The chemical problem at this site is how to cover a largely nonpolar surface, made of a proline-rich loop and neighboring strand and helix residues, while accommodating the polar side chains and backbone groups among them. The target is a CheW-like domain-containing protein from Cardiobacterium, and the binder is a 70-residue minibinder.

Target sequence: MNSENTKTTELTPFAVLCDYIEKAEARKQVVDTYQGIGESYLAFTAGNKYYLLDMKAVQEVSTNIQDITPLPFTPGWLLGLAGIRGEVFSVVDFKRFVDPTLAPQSIKSRSGFIVLHNEGQGYILKVDSIQGLRSCEVSSYQSSRGWLDGQAAMDGLQWLRIDLKSLVTDTSFIQNVQ

Starting binder sequence: SLLKKEILAKSINKKADELIKILKPNLAIIIKIGYENDFKGEGYGEYTVEEIEIFDDFLEDALKIVKKNQ

A model of the two together, with the target as the first chain:
């Protein structure tokens, strides 16, 4: 019905959207091609560090979460609760969970929100920037934080893999201990 | 006043207990530990009336969000 060539000018805003969709599908194809070499991860930054999270754990990403309800008697990295489509999520300021000395206010840069589930419990990680999908091979990483279980060298940087189950069951995360 | 603190503390104790019961376990534990360490018993005496009023409002709002979404 519609020709792509005939609609190029009307599709300029749609061209941006189509480009995002096309890149997402291309990343899927690249991951499938490398199936025996590496896994697919959501790459993000927080507190000048670079992290990888298994895409299987990611429900969605967002640039905006409205109406976070604060809680008393909780650590500063627990921003509060968000109710989204009939579900309650814990909203975590990830950089401040990792380093409580960091300021809560983001500088003029954008923030990202990663919506996750682990065994029926919803979490939202507030992060500094969502970098997109990466396919890479992860090797061992020794850390005092048991939930950092691997690392990868990519784009001239060290990326640290998060094990979500270990993170949300970690004593610091559950018992408000830093 | 001290009487106002006691009335507010009783309200907060009731709301905190209710919230802990209706939250999913991992989040309930976080609230329970903080509430028990910082407020329960004689801990509320270290807060001003204004701070306690804020805590009461936060708990009320949290209960509303949880009940609305469950």
């Amino acid at each position: 019905m519609n020709s792509e060539n005939t609609k190029t000018t009307e599709l300029t805003p749609f061209a941006v959207l189509c480009d995002y969709i096309e890149k997402a599908e291309a990343r899927k194809q690249v991951v499938d091609t490398y199936q025996g070499i590496g896994e697919s991860y959501l790459a993000f930054t927080a507190g000048n560090k670079y992290y990888l999270l298994d895409m299987k754990a990611v429900q969605e990403v967002s640039t905006n979460i409205q109406d976070i309800t604060p809680l008393p008697f909780t650590p500063g990295w627990l921003l509060g609760l968000a109710g989204i489509r009939g579900e309650v999520f814990s909203v975590v300021d990830f950089k401040r969970f990792v380093d409580p000395t960091l300021a809560p206010q983001s500088i003029k840069s954008r923030s990202g929100f990663i919506v996750l589930h682990n065994e029926g419990q919803g979490y939202i990680l507030k992060v500094d920037s969502i970098q997109g999908l990466r396919s890479c091979e992860v090797s061992s990483y020794q850390s005092s934080r048991g939930w950092l279980d691997g690392q990868a060298a990519m784009d001239g940087l060290q990326w640290l893999r998060i094990d979500l189950k270990s993170l949300v069951t970690d004593t610091s995360f559950i018992q408000n201990v830093q | 006043s001290l009487l106002k603190k006691e009335i507010l503390a009783k309200s907060i104790n009731k709301k905190a207990d209710e919230l802990i019961k209706i939250l999913k376990p991992n989040l309930a534990i976080i609230i329970k530990i903080g509430y028990e360490n910082d407020f329960k018993g004689e801990g509320y005496g270290e807060y001003t009336v204004e701070e306690i009023e804020i805590f009461d409002d936060f708990l009320e709002d949290a209960l509303k969000i949880v009940k609305k979404n469950q």

All the structures and binding effects here are computed, and none is measured.

At the outset, the binder's helices 2 and 4 lie against the target loop from T69 to P75. Helix 2 also reaches target I174 and Q175, and helix 4 reaches target G86 and V88. Each trial is made on, and compared with, the baseline, meaning the best design so far.

## Trial 1: G34I+F55E

The G34I+F55E variant is predicted to bind far less tightly than the baseline. Binder G34 originally just grazes target F73, while F55 rests against target P72 and F73. The variant cannot be placed reliably. A charge beside those nonpolar rings could be costly, as could bulk where glycine sat, but the effects are not separated. Neither mutation is kept.

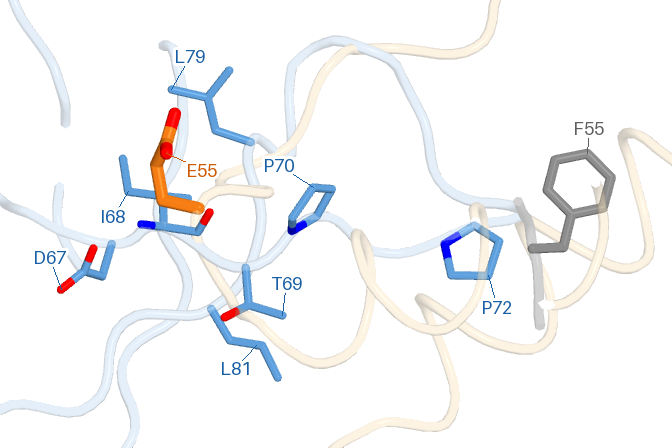
F55E is overlaid on the baseline pose near target P70 and P72, with the old side chain gray, the new one orange and target residues blue. Only one of the repeated predictions is pictured each time, with dashes for its possible hydrogen bonds; the discussion ignores those that don't recur across predictions.

## Trial 2: L59Q+N69R

Once L59Q+N69R is made, the binder is expected to grip much more loosely than the baseline. In helix 4, binder L59 contacts target P72, and N69 hydrogen-bonds to the backbone of target G86 while touching V88. No dependable pose emerges afterward. Losing either a nonpolar contact or a short, well-placed amide might be responsible, and both mutations are dropped.

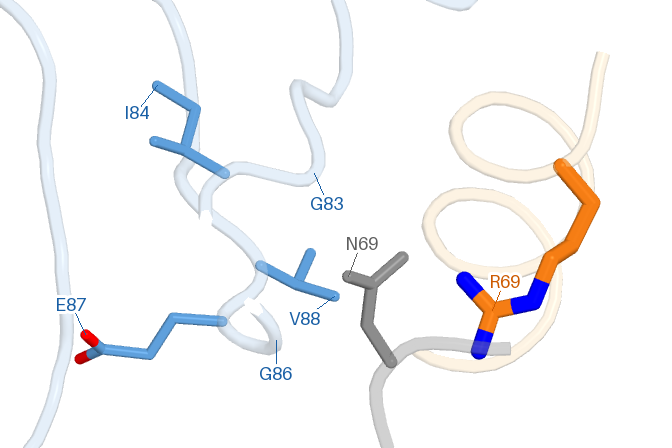
N69R is overlaid on the baseline pose beside target G86, E87 and V88.

## Trial 3: F39V

In the modelled complex, F39V binds far less favorably than the baseline. F39, in helix 2, joins binder I12, Y35 and F55 around target F73. With valine, the binding geometry becomes uncertain, plausibly because a short, branched side chain cannot fill the ring's place. F39 stays.

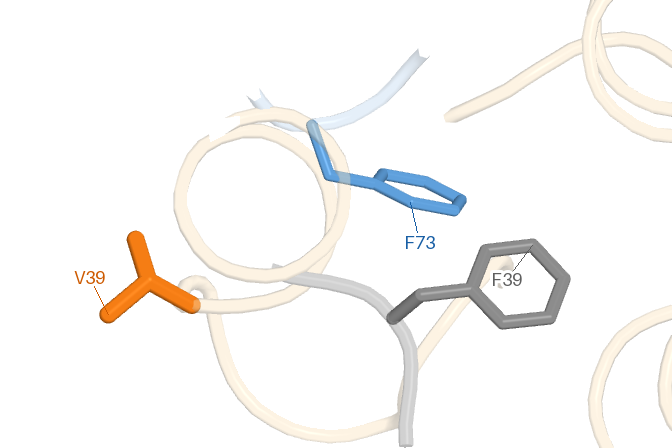
F39V is overlaid on the baseline pose beside target F73.

## Trial 4: F39W

With F39W, the binder is predicted to underperform the baseline by a wide margin. Tryptophan keeps an aromatic ring at the position that meets target F73, yet yields no trustworthy pose. Taken with valine, this suggests that size and shape matter here, and that aromatic character alone is insufficient. The baseline is unchanged.

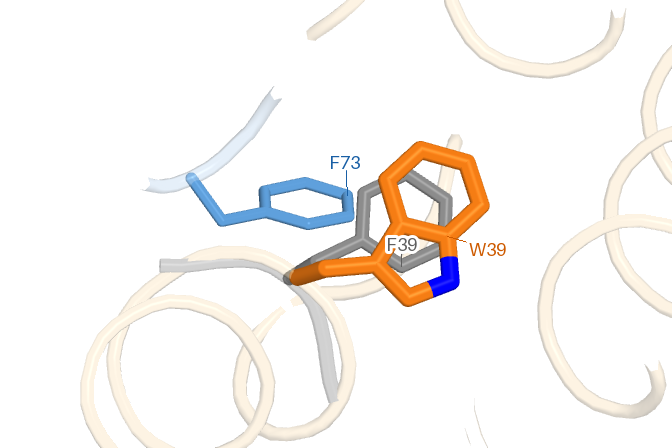
F39W is shown with target F73.

## Trial 5: Y35V+I65N

For Y35V+I65N, computed affinity falls sharply relative to the baseline. Binder Y35, in helix 2, lies against target F73, and I65, in helix 4, against target T69. The new contacts cannot be assigned with confidence. Removing a ring or making position 65 polar could each weaken the packing, and neither mutation carries forward.

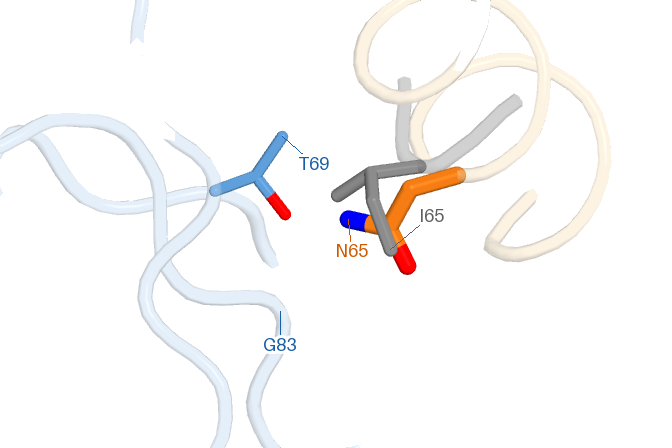
I65N is overlaid on the baseline pose near target T69 and G83.

## Trial 6: K24P

The K24P variant is predicted to bind more tightly than the baseline. Binder K24, in the loop before helix 2, hydrogen-bonds to the backbone of target G120 and contacts Q121. Proline gives up the bond and keeps the Q121 contact, so the contacts do not explain the gain. Its ring may restrict the loop to a useful conformation. K24P enters the baseline.

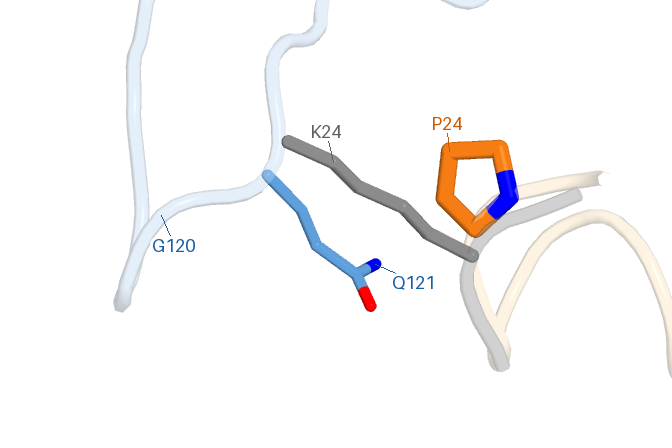
K24P is shown with target G120 and Q121.

## Trial 7: F58Q

Once F58Q is made, the expected grip is much looser than the baseline's. Binder F58, in helix 4, lies against target P70 and P72, and the glutamine variant has no well-defined placement. Aromatic faces pair well with proline rings, and in this background a flexible amide seems a poor substitute. The mutation is set aside.

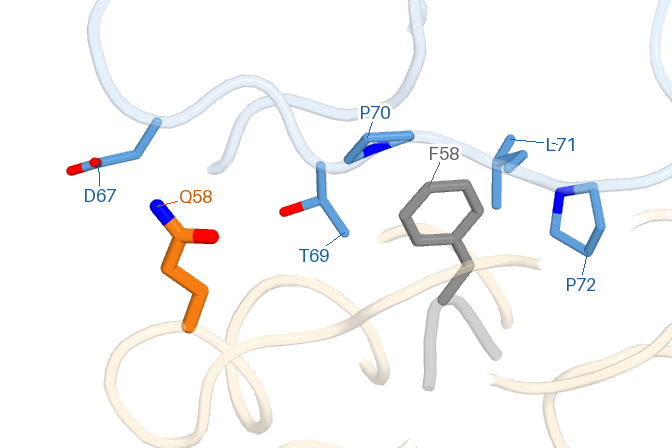
F58Q is overlaid on the baseline pose near target P70, L71 and P72.

## Trial 8: F58Q+N69A

Modelled with the target, F58Q+N69A binds far less favorably than the baseline. Besides losing the ring against target P70 and P72, the binder loses the N69 amide, which in this baseline hydrogen-bonds to the backbone of target G86 and E87. The pose is again uncertain. Since F58Q alone already does badly, alanine's share is unknown. Both are discarded.

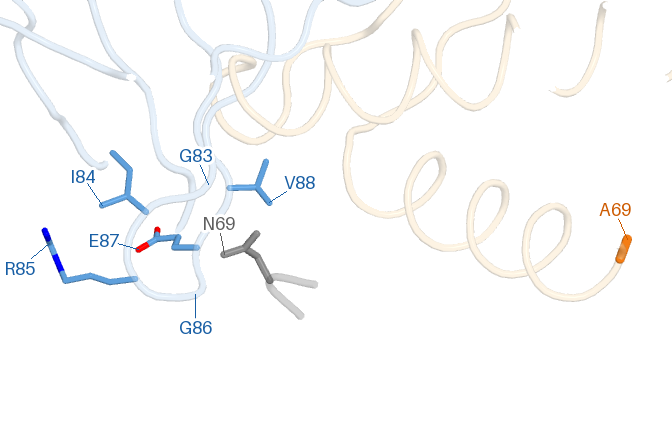
N69A is overlaid on the baseline pose near target G86, E87 and V88.

## Trial 9: L19M

With L19M, predicted performance is far below the baseline's. Binder L19, in helix 1, only brushes target L71, yet methionine leaves no reliable pose. So faint a contact does not account for the loss; perhaps the branched leucine supports the binder's own helix packing. L19 stays.

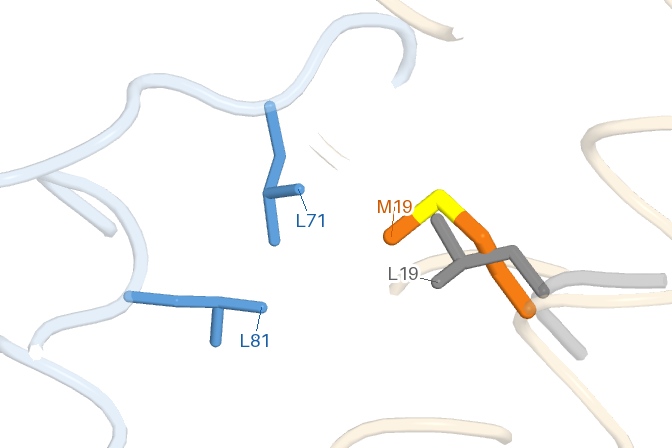
L19M is shown with target L71 and L81.

## Trial 10: I30Y+G34F

For I30Y+G34F, predicted affinity drops steeply from the baseline. In helix 2, binder I30 contacts target T74, P75, L78 and I174. Tyrosine keeps all but I174, while F34 finds no consistent partner where glycine grazed target F73.

The whole binder shifts. Its I12 leaves target F73, its P24 moves from target Q121 to S90 and Y123, and its N26 loses Q121 as P25 picks it up. The added bulk probably displaces helix 2, though either ring could be responsible. Neither is kept.

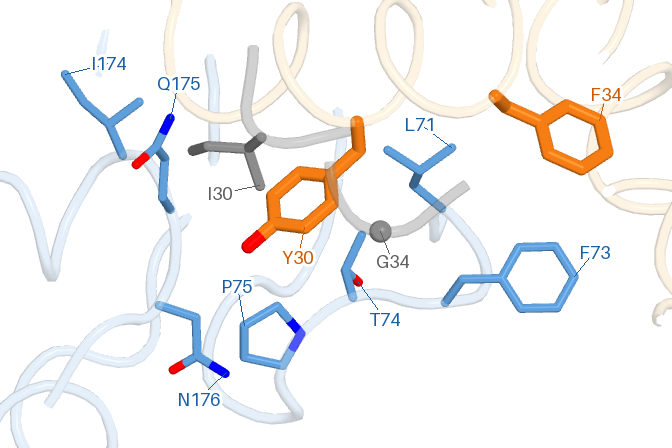
I30Y+G34F is shown with target F73, T74, P75 and I174.

## Trial 11: L19A+F39I

The L19A+F39I variant is predicted to bind much less tightly than the baseline. It shrinks both the binder leucine near target L71 and the ring against target F73, and no convincing arrangement results. This fits the earlier sensitivity of both positions without telling us which matters more. The baseline stands.

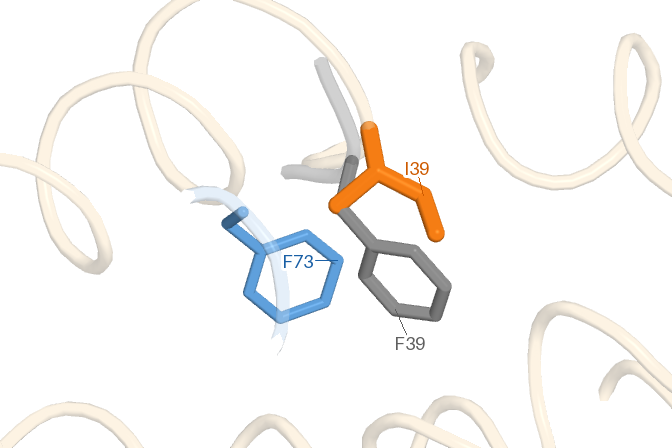
F39I is overlaid on the baseline pose beside target F73.

## Trial 12: F55I+I65L

Once F55I+I65L is made, the binder is expected to grip more tightly than the baseline. Binder I55 retains the contacts with target P72 and F73, so a ring is apparently unnecessary there. I65 only skims target T69, G83 and V88 in this baseline, whereas L65 settles against target L81. Meanwhile, binder N69 loses its hydrogen bond to target G86 and its contact with E87.

Better nonpolar packing may outweigh those losses, but neither mutation is tested alone. Both join K24P in the baseline.

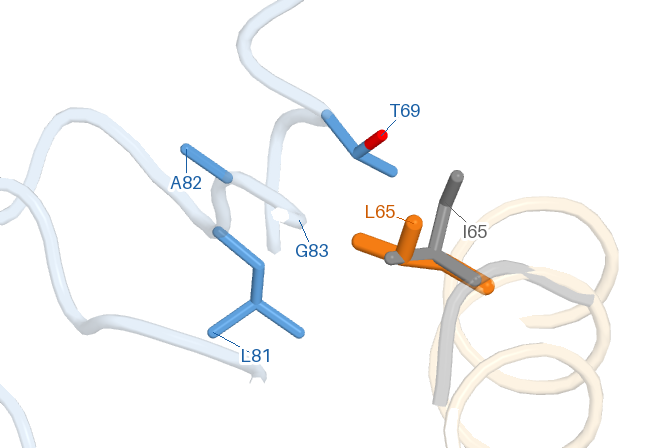
I65L is shown with target T69, L81, A82 and G83.

## Trial 13: Y35F+F39Y

In the computed complex, Y35F+F39Y binds far less favorably than the baseline. Both binder rings still meet target F73, so the contacts offer no explanation. In effect, a hydroxyl moves from position 35 to 39. It may be useful at the former or hard to accommodate at the latter. The original pair stays.

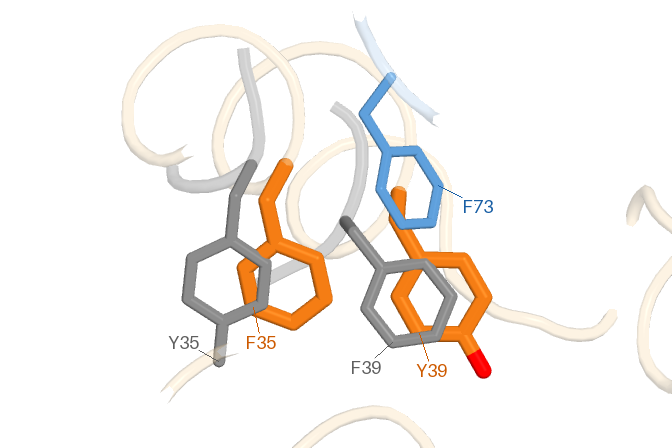
Y35F+F39Y is shown with target F73.

## Trial 14: I31V+L65F

With I31V+L65F, the binder is predicted to perform about like the baseline. In helix 2, I31 rests on target L71, while valine only skims L71 through T74. Binder F65 keeps target L81 and adds T69, A82 and V88.

Elsewhere, binder P25 gains target Q121 and L59 gains F73, but binder I12, I55 and N69 lose target F73, P72 and G86, respectively. Gains and losses may cancel, and the baseline is retained.

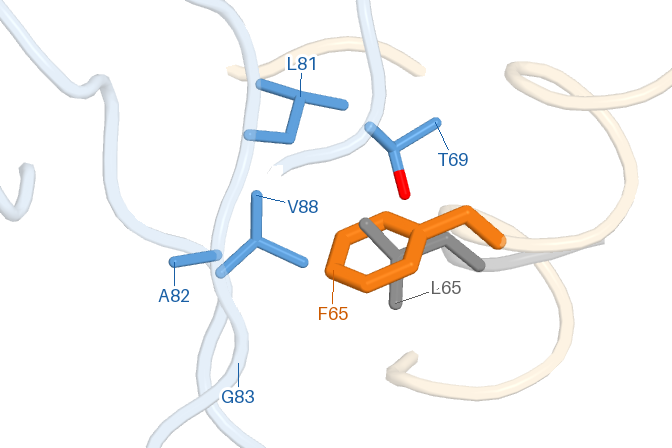
L65F is shown with target T69, L81, A82 and V88.

## Trial 15: I31F+F58Q

For I31F+F58Q, computed affinity rises above the baseline. Where binder I31 met only target L71, phenylalanine spans L71, P72, F73 and T74. Binder Q58 keeps target P72 but gives up P70. Nearby, binder P25, N26 and L27 gain target Q121, I174 and L71, respectively, while I30 loses target L78.

F58Q was very costly earlier, so broader coverage of the loop by F31 plausibly compensates. However, F55I+I65L has also arrived since then, and I31F is never isolated. Both mutations carry forward.

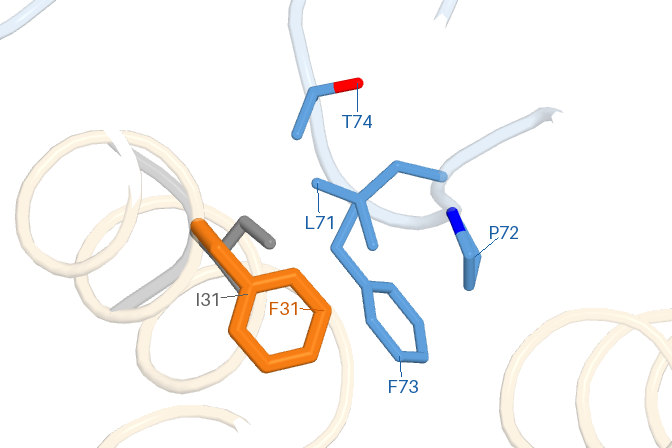
I31F is shown with target L71, P72, F73 and T74.

## Trial 16: I30Y+Q58L

The I30Y+Q58L variant is predicted to bind less tightly than the baseline. Binder Y30 keeps target P75 and reaches W77, but gives up T74, F173 and I174. Binder L58 holds target P72 and recovers P70. Binder N26 trades its hydrogen bond and contact with target Q121 for a bond to the V168 backbone, L27 gains target L78, and I12 loses target F73.

In both variants containing Y30, that position loses target I174, which hints that isoleucine fits better, although tyrosine is never tried alone. Neither mutation is kept.

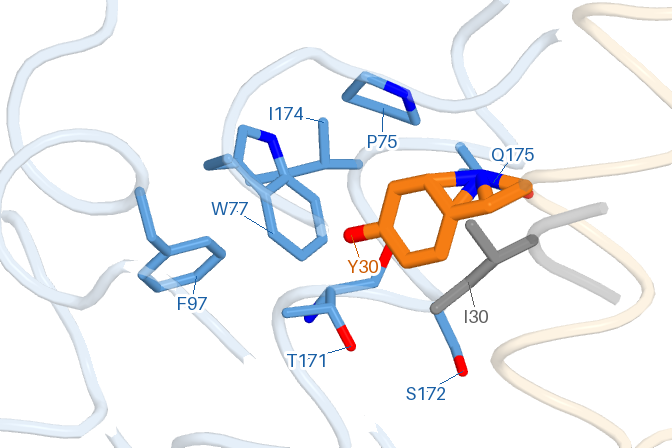
I30Y is shown with target P75, W77 and I174.

## The final design and what the target wants

The best design overall carries K24P+I31F+F55I+F58Q+I65L. It is predicted to bind far better than the start, and its interface is modelled with confidence.

Final binder sequence: SLLKKEILAKSINKKADELIKILPPNLAIIFKIGYENDFKGEGYGEYTVEEIEIIDDQLEDALKLVKKNQ

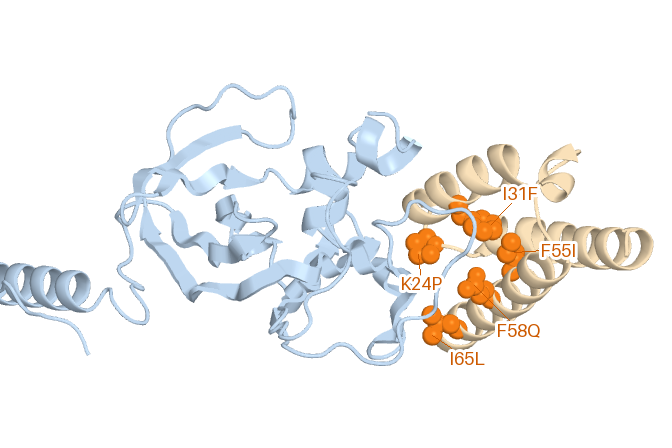
The whole final complex is shown with the target pale blue, the binder pale orange and the side chains that differ from the start as orange spheres.

The predictions favor closely fitted nonpolar coverage of the target's L71 to P75 loop. Binder I12, F31, Y35, F39 and I55 surround target F73, with phenylalanine preferred at 39 and an aliphatic side chain sufficient at 55. Binder L59 covers target P72, and I30 bridges the loop to target F173 and I174. Glutamine at binder position 58 is favored only in company with F31, I55 and L65.

Around this center, the predictions favor proline at binder position 24, a nonpolar residue at 65 that reaches target L81, and asparagines at 26 and 69, where the binder hydrogen-bonds to target Q121, Y123 and G86. They argue against replacing binder L19 or resizing F39. Less certainly, because the evidence comes from paired mutations, they also disfavor added bulk at 30 and 34, moving the hydroxyl from 35 to 39, charge at 55 or 69, and polar side chains at 59 and 65.